Side-chain swaps in an antibody Fv against a Strongyloidea phosphoribosyltransferase domain-containing protein

The starting design is a 222-residue antibody Fv modelled against a phosphoribosyltransferase domain-containing protein from Strongyloidea, of which the sequence shown may be one domain. Its light chain (LC) lies mainly against helices, while its heavy chain (HC) reaches the adjoining charged loop. All structures and binding outcomes here come from computation rather than measurement.

Target: MAHRRVLLLYPVVSTGTTVLKAISALMDSKVEEENIYLTTLFITPHSIKTICKKFPRVTVITSDVTTGVPYSFAMKYFGTD

Starting design: VH: EVQLVESGGGLIQPGGSLRLSCAASGLTVSDYSMSWVRQAPGKGLEWVSVILGSGRTYYADSVKGRFTISRDNSKNTLYLQMNSLRAEDTAVYYCARLSVYDSSWGQGTLVTVSS VL: DIQMTQSPSSLSASVGDRVTITCQASQDDVGFINWYQQKPGKAPKLLIYDTSTLHTGVPSRFSGSGSGTDFTFTISSLQPEDIATYYCQQYDPQSSTFGQGTRLEIK

Predicted complex (target, then binder):
């Protein structure tokens, strides 16, 4: 139980709020911080800095750190942040 | 029904030590994040410490190094060991289960630190 | 750590009035913001969680809103039983920060 790894899949992270809430809810459910893996395609520099500062034991895996997420890609495939 | 009952408060001199207890029923303390929150007379709420379901502990800067949160799962009881007490530690101490969706609180136990 | 600045510190209003209390966070991306009611001699009671969701059994005259750093708690029509001190709370599993409180009295 305590050693189960959890993969959070957020294709686009433009603000950190939703991800921060998801991480908090997992930790409320006995998931250890170091077993949480945030996986994104795109994440803003602000969001990755905020997440890593508040949850330094979470592993972030991303394809790109960018301020310029293509609007048409985000809306066509994911629809939100 | 969740009940949290604090005990162990009292009058103590500065520099002294005191251990607070919180007996829980209706929840299993090892399944949840369990917190201590204090309130000085006439003042606001101040978070003190938490023990996560995983067992990892965190403390407010004002108590770090002096207070230790722990639990005894066989007794379903949360503890706060308070050492090197100061006048500013005078407060009602609440045991609480705080979460993203809910909260449960005890009635509080008064700790007075005075000469 | 995140600081929560709550305004006003105290407030006096008449039955039936609309009451508004605000909290400002010291940074954005604060996660969960909750509101508590505390009556004298009692433990705090959760009214609103996650900015705007009413906790079970809480009357609909209570509401919350906000985003970013600015959060608002409203009582649409003040009732005599609403005399209490109200606190905002920023919640993380690792820590929590409460606003300093707003004492609400009836004129």
């Amino acid at each position: 139980m305590a050693h189960r790894r959890v993969l959070l899949l957020y294709p686009v992270v433009s603000t950190g709020t939703t991800v921060l809430k998801a991480i908090s809810a997992l930790m409320d459910s006995k998931v250890e911080e170091e077993n949480i893996y945030l996986t994104t395609l795109f994440i803003t520099p602000h969001s990755i800095k905020t997440i890593c500062k508040k949850f330094p034991r979470v592993t972030v895996i991303t394809s790109d750190v960018t301020t310029g997420v293509p609007y048409s890609f985000a809306m066509k495939y994911f629809g939100t942040d | 029904e969740v009940q949290l009952v604090e005990s162990g408060g009292g009058l103590i001199q500065p520099g002294g030590s005191l251990r607070l207890s919180c007996a829980a029923s209706g929840l299993t303390v090892s399944d949840y994040s369990m917190s201590w929150v204090r309130q000085a007379p006439g003042k606001g709420l101040e978070w003190v410490s938490v023990i996560l379901g995983s067992g990892r502990t965190y403390y407010a800067d004002s108590v770090k190094g002096r207070f230790t949160i722990s639990r005894d799962n066989s007794k379903n009881t949360l503890y706060l060991q308070m050492n090197s007490l100061r006048a500013e530690d005078t407060a009602v101490y609440y045991c609480a289960r705080l979460s993203v969706y809910d909260s449960s609180w005890g009635q509080g136990t008064l700790v007075t630190v005075s000469s | 750590d995140i600081q929560m600045t709550q305004s006003p510190s105290s407030l006096s209003a008449s039955v039936g009035d609309r009451v508004t209390i605000t909290c400002q966070a010291s940074q954005d991306d604060v996660g969960f913001i909750n509101w508590y009611q505390q009556k004298p001699g009692k433990a705090p009671k959760l009214l609103i969680y996650d900015t705007s969701t009413l906790h079970t059994g809480v009357p609909s005259r209570f509401s919350g809103s906000g985003s970013g750093t600015d959060f608002t708690f409203t009582i649409s029509s003040l009732q005599p039983e609403d005399i209490a001190t109200y606190y905002c709370q920023q919640y993380d599993p690792q820590s929590s920060t409460f606003g300093q409180g707003t004492r609400l009295e009836i004129k």

Numbering is sequential along each chain and follows no antibody scheme. Binder residues carry HC or LC; residues without a chain label belong to the target.

On the helical side, LC F32 packs against target K21 and S24, LC P93 against S24 and M27, and LC Q94 against M27 and F55. HC V100 also rests on S24, and its backbone hydrogen-bonds to target D28, as does LC Y91. LC D29 hydrogen-bonds to target T17 and H46. Salt bridges join LC D50 to K21, LC D92 to K54, HC D31 to K30 and HC R56 to E34. Each step is compared with the incumbent, the best design up to that point.

Step 1, HC V100P with LC D28Q/P93H, is predicted to impair binding severely. The variant has no reliable pose, so its contacts are unknown. Proline lacks a backbone NH and could disrupt the hydrogen bond from HC V100 to target D28, while histidine may fit poorly where LC P93 meets S24 and M27. LC D28 only grazed the target.

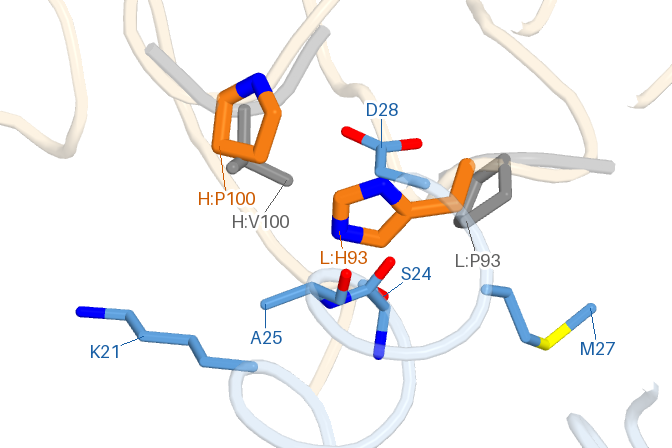
LC P93H and HC V100P, laid onto the earlier pose near target S24, M27 and D28, with old side chains gray, new ones orange and target residues blue. Each close-up shows one of several predicted models, with close polar atoms joined by dashes; the description keeps to bonds found in a majority of the models.

In step 2, LC D29S/G31N/F32Y leaves predicted binding about level. LC S29 gives up the hydrogen bonds to target T17 and H46, and LC N31 only brushes K54. LC Y32 packs on L20 and K21 and hydrogen-bonds to S24. Gains and losses may cancel, and the starting design stays.

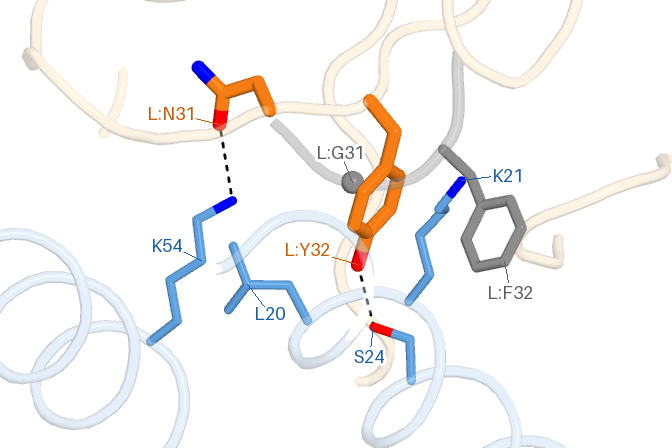
LC F32Y and G31N beside target L20, K21, S24 and K54.

Step 3 combines HC S54D with LC G31L/D50N and is computed to be unfavorable. HC D54 forms a salt bridge with target R57 but sits near the like-charged E33. LC L31 packs on L20 and K54, and LC N50 reduces the K21 salt bridge to a hydrogen bond. The pose shifts, with HC R56 trading E34 for E33 and LC Q94 leaving M27. An acid may be awkward beside this acidic loop, though no swap is isolated.

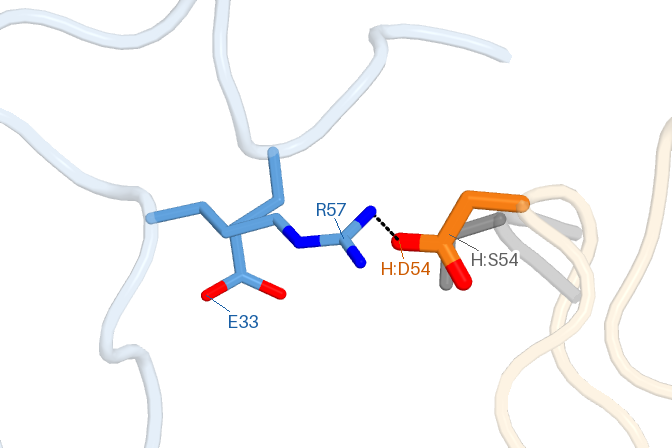
HC S54D near target E33 and R57, with the old binder laid onto the new pose.

For step 4, HC S30G with LC D29E/D50N, the prediction is essentially unchanged. HC position 30 stays at the fringe of target K30, LC E29 finds no lasting partner, and LC N50 again hydrogen-bonds to K21. Neither the original LC D29 hydrogen bonds nor the charge on LC D50 appears essential. The swaps are not kept.

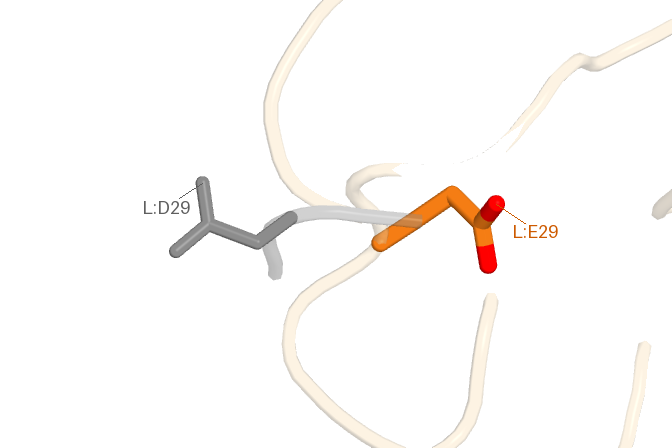
LC D29E, with the old binder laid onto the new pose and no target residue close enough to draw.

LC D28A, alone in step 5, is computed to be neutral and is not adopted. The aspartate only skimmed target H46 and the alanine makes no persistent contact, so there seems to be little to lose here.

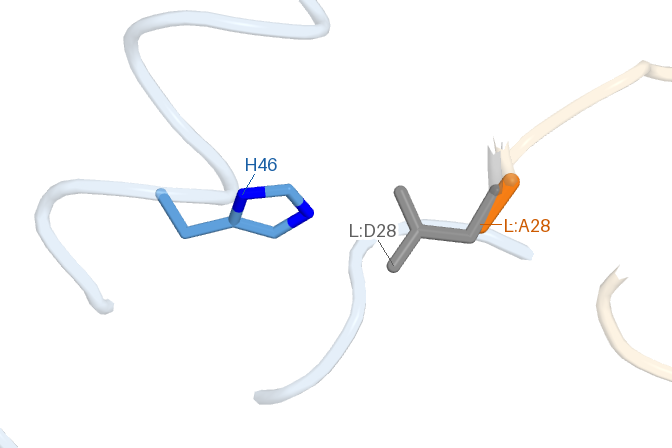
LC D28A near target H46.

Step 6 makes HC D31G/S54I/Y58P and is computed to be strongly unfavorable, with no dependable pose. It removes the acid that paired with target K30 and puts a hydrophobic side chain where HC S54 lay against E32. Proline at HC position 58, previously at the edge of E33 and R57, could also distort the backbone. Any of these may contribute.

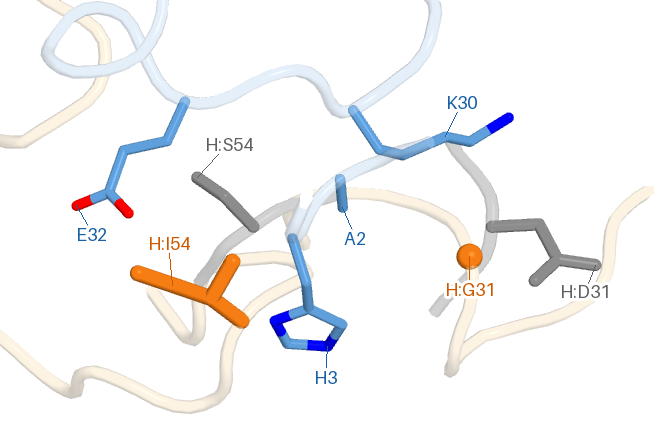
HC S54I and D31G near target K30 and E32.

In step 7, HC S30F/V100L with LC Q94R is predicted to improve binding. LC R94 retains the packing on target M27 and F55, adding a salt bridge to E33 and a hydrogen bond to the K54 backbone. Arginine plausibly suits the site because its long stem can pack while its charged tip reaches polar partners. HC L100 packs on K21 and S24 but loses the backbone bond to D28, and HC F30 remains marginal.

Target D28 also exchanges its hydrogen bond with LC Y91 for one with HC S33 and a salt bridge with HC R97, while HC G53 bonds backbone to backbone with S29. The credit cannot be divided, and all three swaps enter the new incumbent.

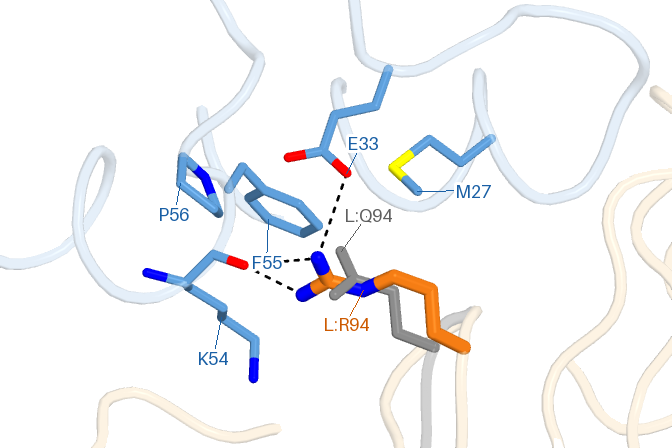
LC Q94R among target M27, E33, K54 and F55.

Step 8, HC R56S/L98R with LC P93H, is predicted to weaken binding sharply and yields no trustworthy pose. Serine cannot keep the salt bridges that HC R56 now makes with target E32 and E34, and a large charged residue replaces HC L98 at the margin of D28. LC P93H recurs from step 1, which casts suspicion on it without isolating it.

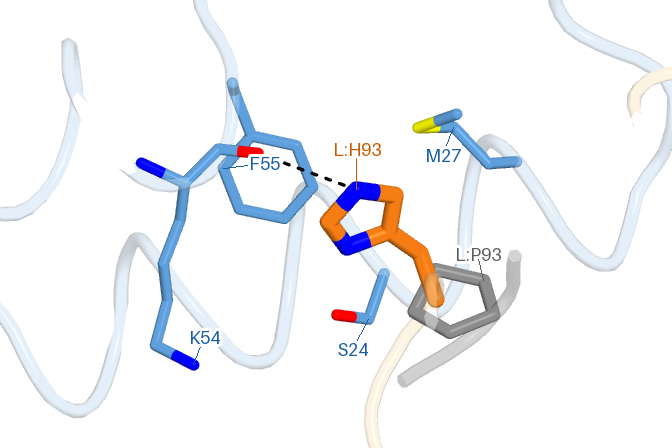
LC P93H near target S24, M27, K54 and F55.

The single swap of step 9, LC R94Y, is computed to be unfavorable. Tyrosine keeps the packing on target F55 and the bond to the K54 backbone, but loses M27 and the E33 salt bridge. HC L100 also slips off K21. An aromatic ring apparently replaces only part of what arginine provides.

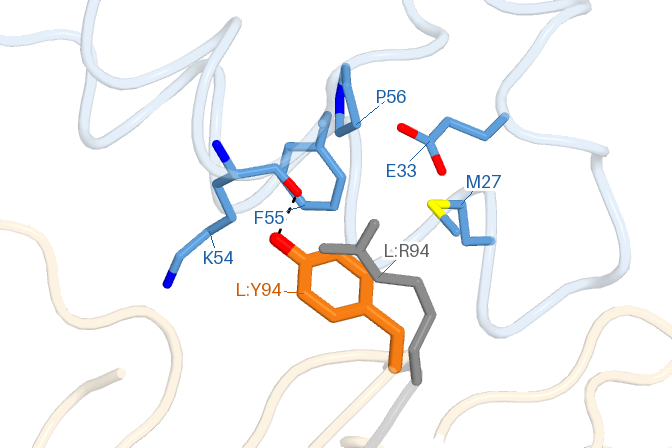
LC R94Y among target M27, E33, K54 and F55.

Step 10 tests HC S33G, which is predicted to improve binding. Serine packed against target D28 and hydrogen-bonded to it; glycine holds that residue through its backbone alone. HC G53 gains a backbone bond with D28, the HC F30 backbone bonds to K30, and LC P93 reaches D28, although HC S54 leaves E32. Removing the side chain probably lets the heavy-chain loops settle closer to the target. This variant becomes the incumbent.

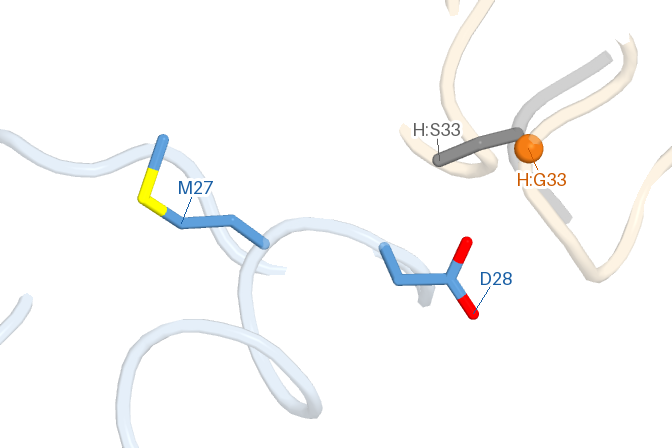
HC S33G beside target M27 and D28.

With LC F32W in step 11, predicted binding hardly moves. The larger ring extends the packing from target L20 and K21 to S24 and K54, and LC D29 meets K53, but HC F30 loses its backbone bond to K30. Broader contact alone brings no clear gain, and the incumbent stands.

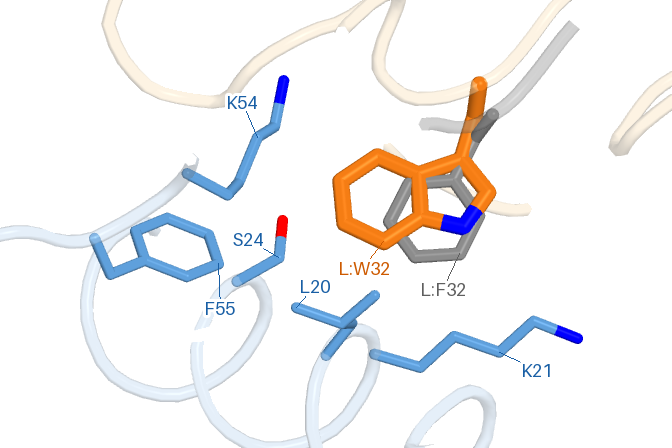
LC F32W against target L20, K21, S24, K54 and F55.

Step 12, HC R97N/L100E with LC R94I, is computed to be highly unfavorable, and no pose can be assigned with confidence. The swaps remove the arginines that paired with target D28 and E33 and put an acid where leucine packed on K21 and S24. Together they make the binder more negative near acidic target residues, a likely source of the loss.

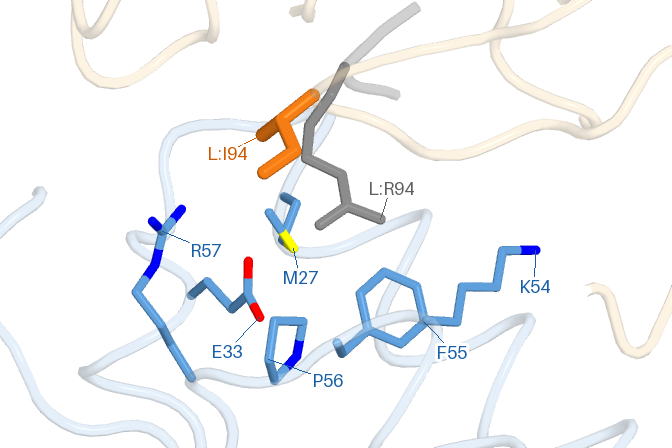
LC R94I near target M27, E33, K54 and F55.

HC G53A with LC D92G/R94Y, in step 13, is predicted to impair binding greatly and leaves the pose unresolved. LC R94Y was already unfavorable alone. In addition, LC D92G removes the salt bridge to target K54, and the methyl group of HC A53 may obstruct the close backbone approach to D28 and S29.

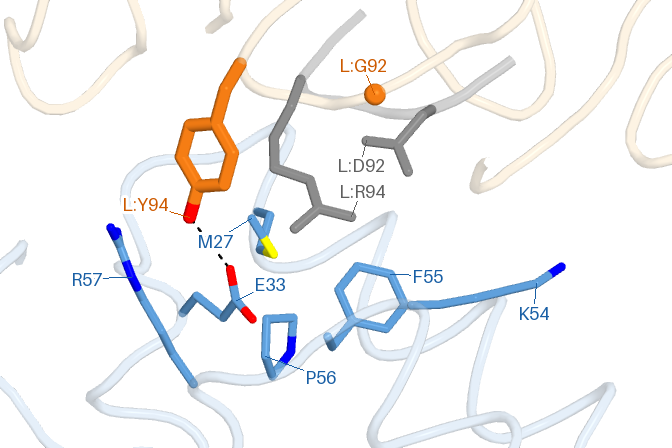
LC R94Y and D92G near target M27, E33, K54 and F55.

In step 14, LC R94H is predicted to impair binding. Histidine still packs on target M27 and F55 but reaches neither E33 nor the K54 backbone. Elsewhere, HC L52 gains M27, LC P93 trades D28 for F55, and HC F30 loses its bond to K30. Both histidine and tyrosine lack the E33 salt bridge, suggesting that this pairing is a real part of arginine's advantage.

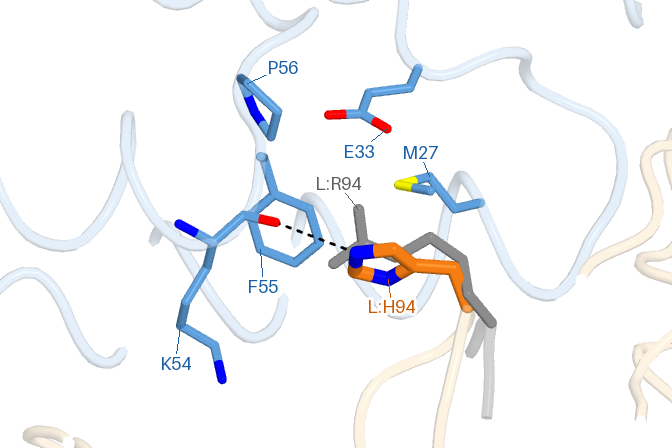
LC R94H among target M27, E33, K54 and F55.

Step 15, LC D28S, makes no appreciable difference to the prediction and is set aside. In this incumbent the aspartate forms a salt bridge with target K53, which serine only grazes. The pair may be too exposed to contribute much, in keeping with the tolerance of alanine in step 5.

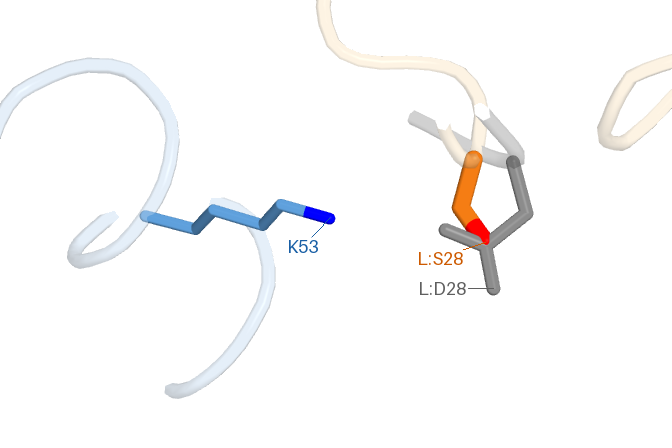
LC D28S beside target K53.

For step 16, HC G33N/R56Y with LC P93N, the computed effect is strongly unfavorable. HC N33 hydrogen-bonds to target D28 and the M27 backbone, and LC N93 bonds to S24 and D28. However, the backbone bonds of HC positions 30, 33 and 53 disappear, and HC Y56 offers only packing and a hydrogen bond to E34 in place of salt bridges to E32 and E34. New side-chain bonds seem a poor exchange for close backbone pairing and matched charges.

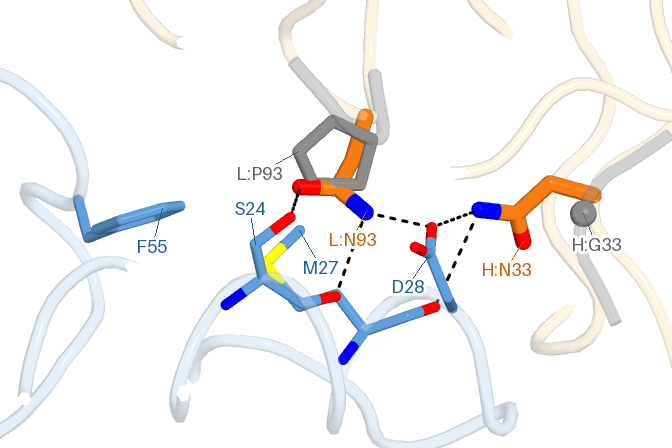
LC P93N and HC G33N near target S24, M27, D28 and F55.

Step 17 introduces LC V30A/G31L/F32W and is computed to be favorable. LC V30 had no stable contact, whereas the backbone of LC A30 hydrogen-bonds to target K54. LC W32 spreads over L20, K21, S24, K54 and F55, and LC D29 forms a salt bridge with K53. LC L31 has no steady partner, HC L100 leaves S24, and LC P93 leaves D28. Since tryptophan alone was neutral, the neighboring swaps probably help, perhaps by reshaping the loop around it. All three pass into the incumbent.

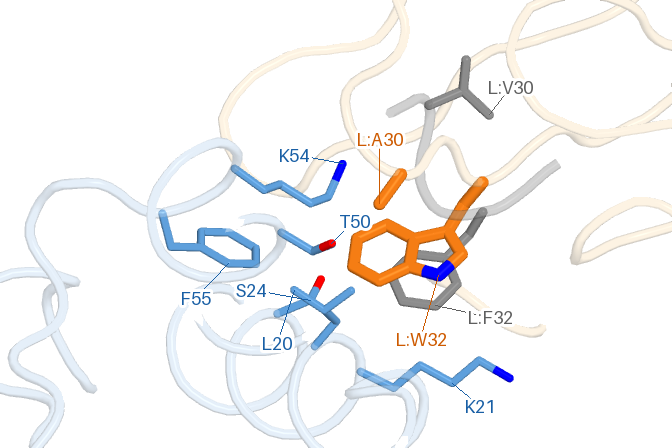
LC F32W and V30A near target L20, K21, S24, K54 and F55.

In step 18, HC L52I with LC L31I/R94G is predicted to impair binding markedly. LC G94 loses all of arginine's contacts, while HC I52 remains peripheral. The pose shifts, letting LC I31 pack on target L20, K21 and K54 and HC L100 on S24, A25 and D28. The HC D31 salt bridge to K30 breaks, as do backbone bonds from HC F30 and G33. The added packing apparently cannot replace these polar anchors.

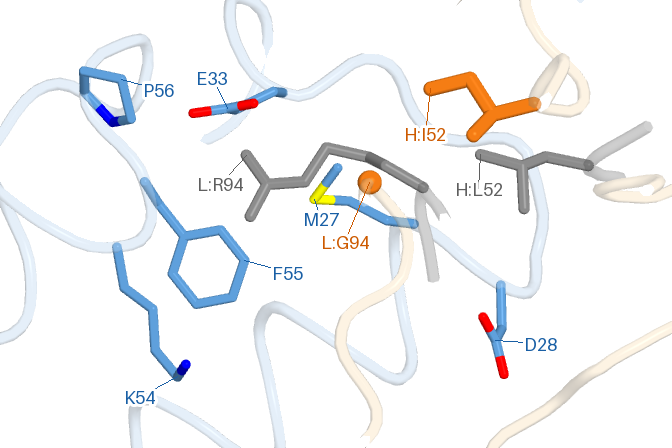
LC R94G and HC L52I near target M27, D28, E33 and F55.

The best design overall is that of step 17, carrying HC S30F/S33G/V100L and LC V30A/G31L/F32W/Q94R. Its modelled interface is confident, and it is predicted to bind far better than the starting design.

Final design: VH: EVQLVESGGGLIQPGGSLRLSCAASGLTVFDYGMSWVRQAPGKGLEWVSVILGSGRTYYADSVKGRFTISRDNSKNTLYLQMNSLRAEDTAVYYCARLSLYDSSWGQGTLVTVSS VL: DIQMTQSPSSLSASVGDRVTITCQASQDDALWINWYQQKPGKAPKLLIYDTSTLHTGVPSRFSGSGSGTDFTFTISSLQPEDIATYYCQQYDPRSSTFGQGTRLEIK

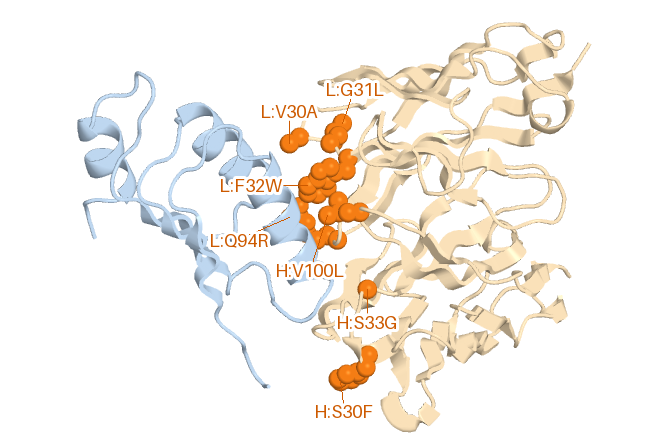
The whole final complex, with the target pale blue, the binder pale orange and side chains that differ from the start shown as orange spheres.

The predictions favor a binder that lays its backbone close to target D28, S29 and K30, with glycine at HC position 33 and probably at 53. They also favor arginine at LC position 94, where it packs on M27 and F55 while reaching E33 and the K54 backbone. Single swaps support HC G33 and LC R94 directly; the other preferences rest largely on combined swaps and modelled contacts.

On the helical face, the favored arrangement has an aromatic at LC position 32, best as tryptophan following LC A30 and L31, with LC P93 against S24 and M27 and HC L100 against K21. Around it, charges are matched: HC R97 to target D28, HC R56 to E32 and E34, HC D31 to K30, and LC D92 to K54. The side chains at LC positions 28, 29 and 50 appear more forgiving. The predictions argue against tyrosine or histidine at LC position 94, added bulk where the heavy-chain backbone meets the target, removal of the arginines facing its acids, and extra side-chain contacts gained at the expense of those anchors.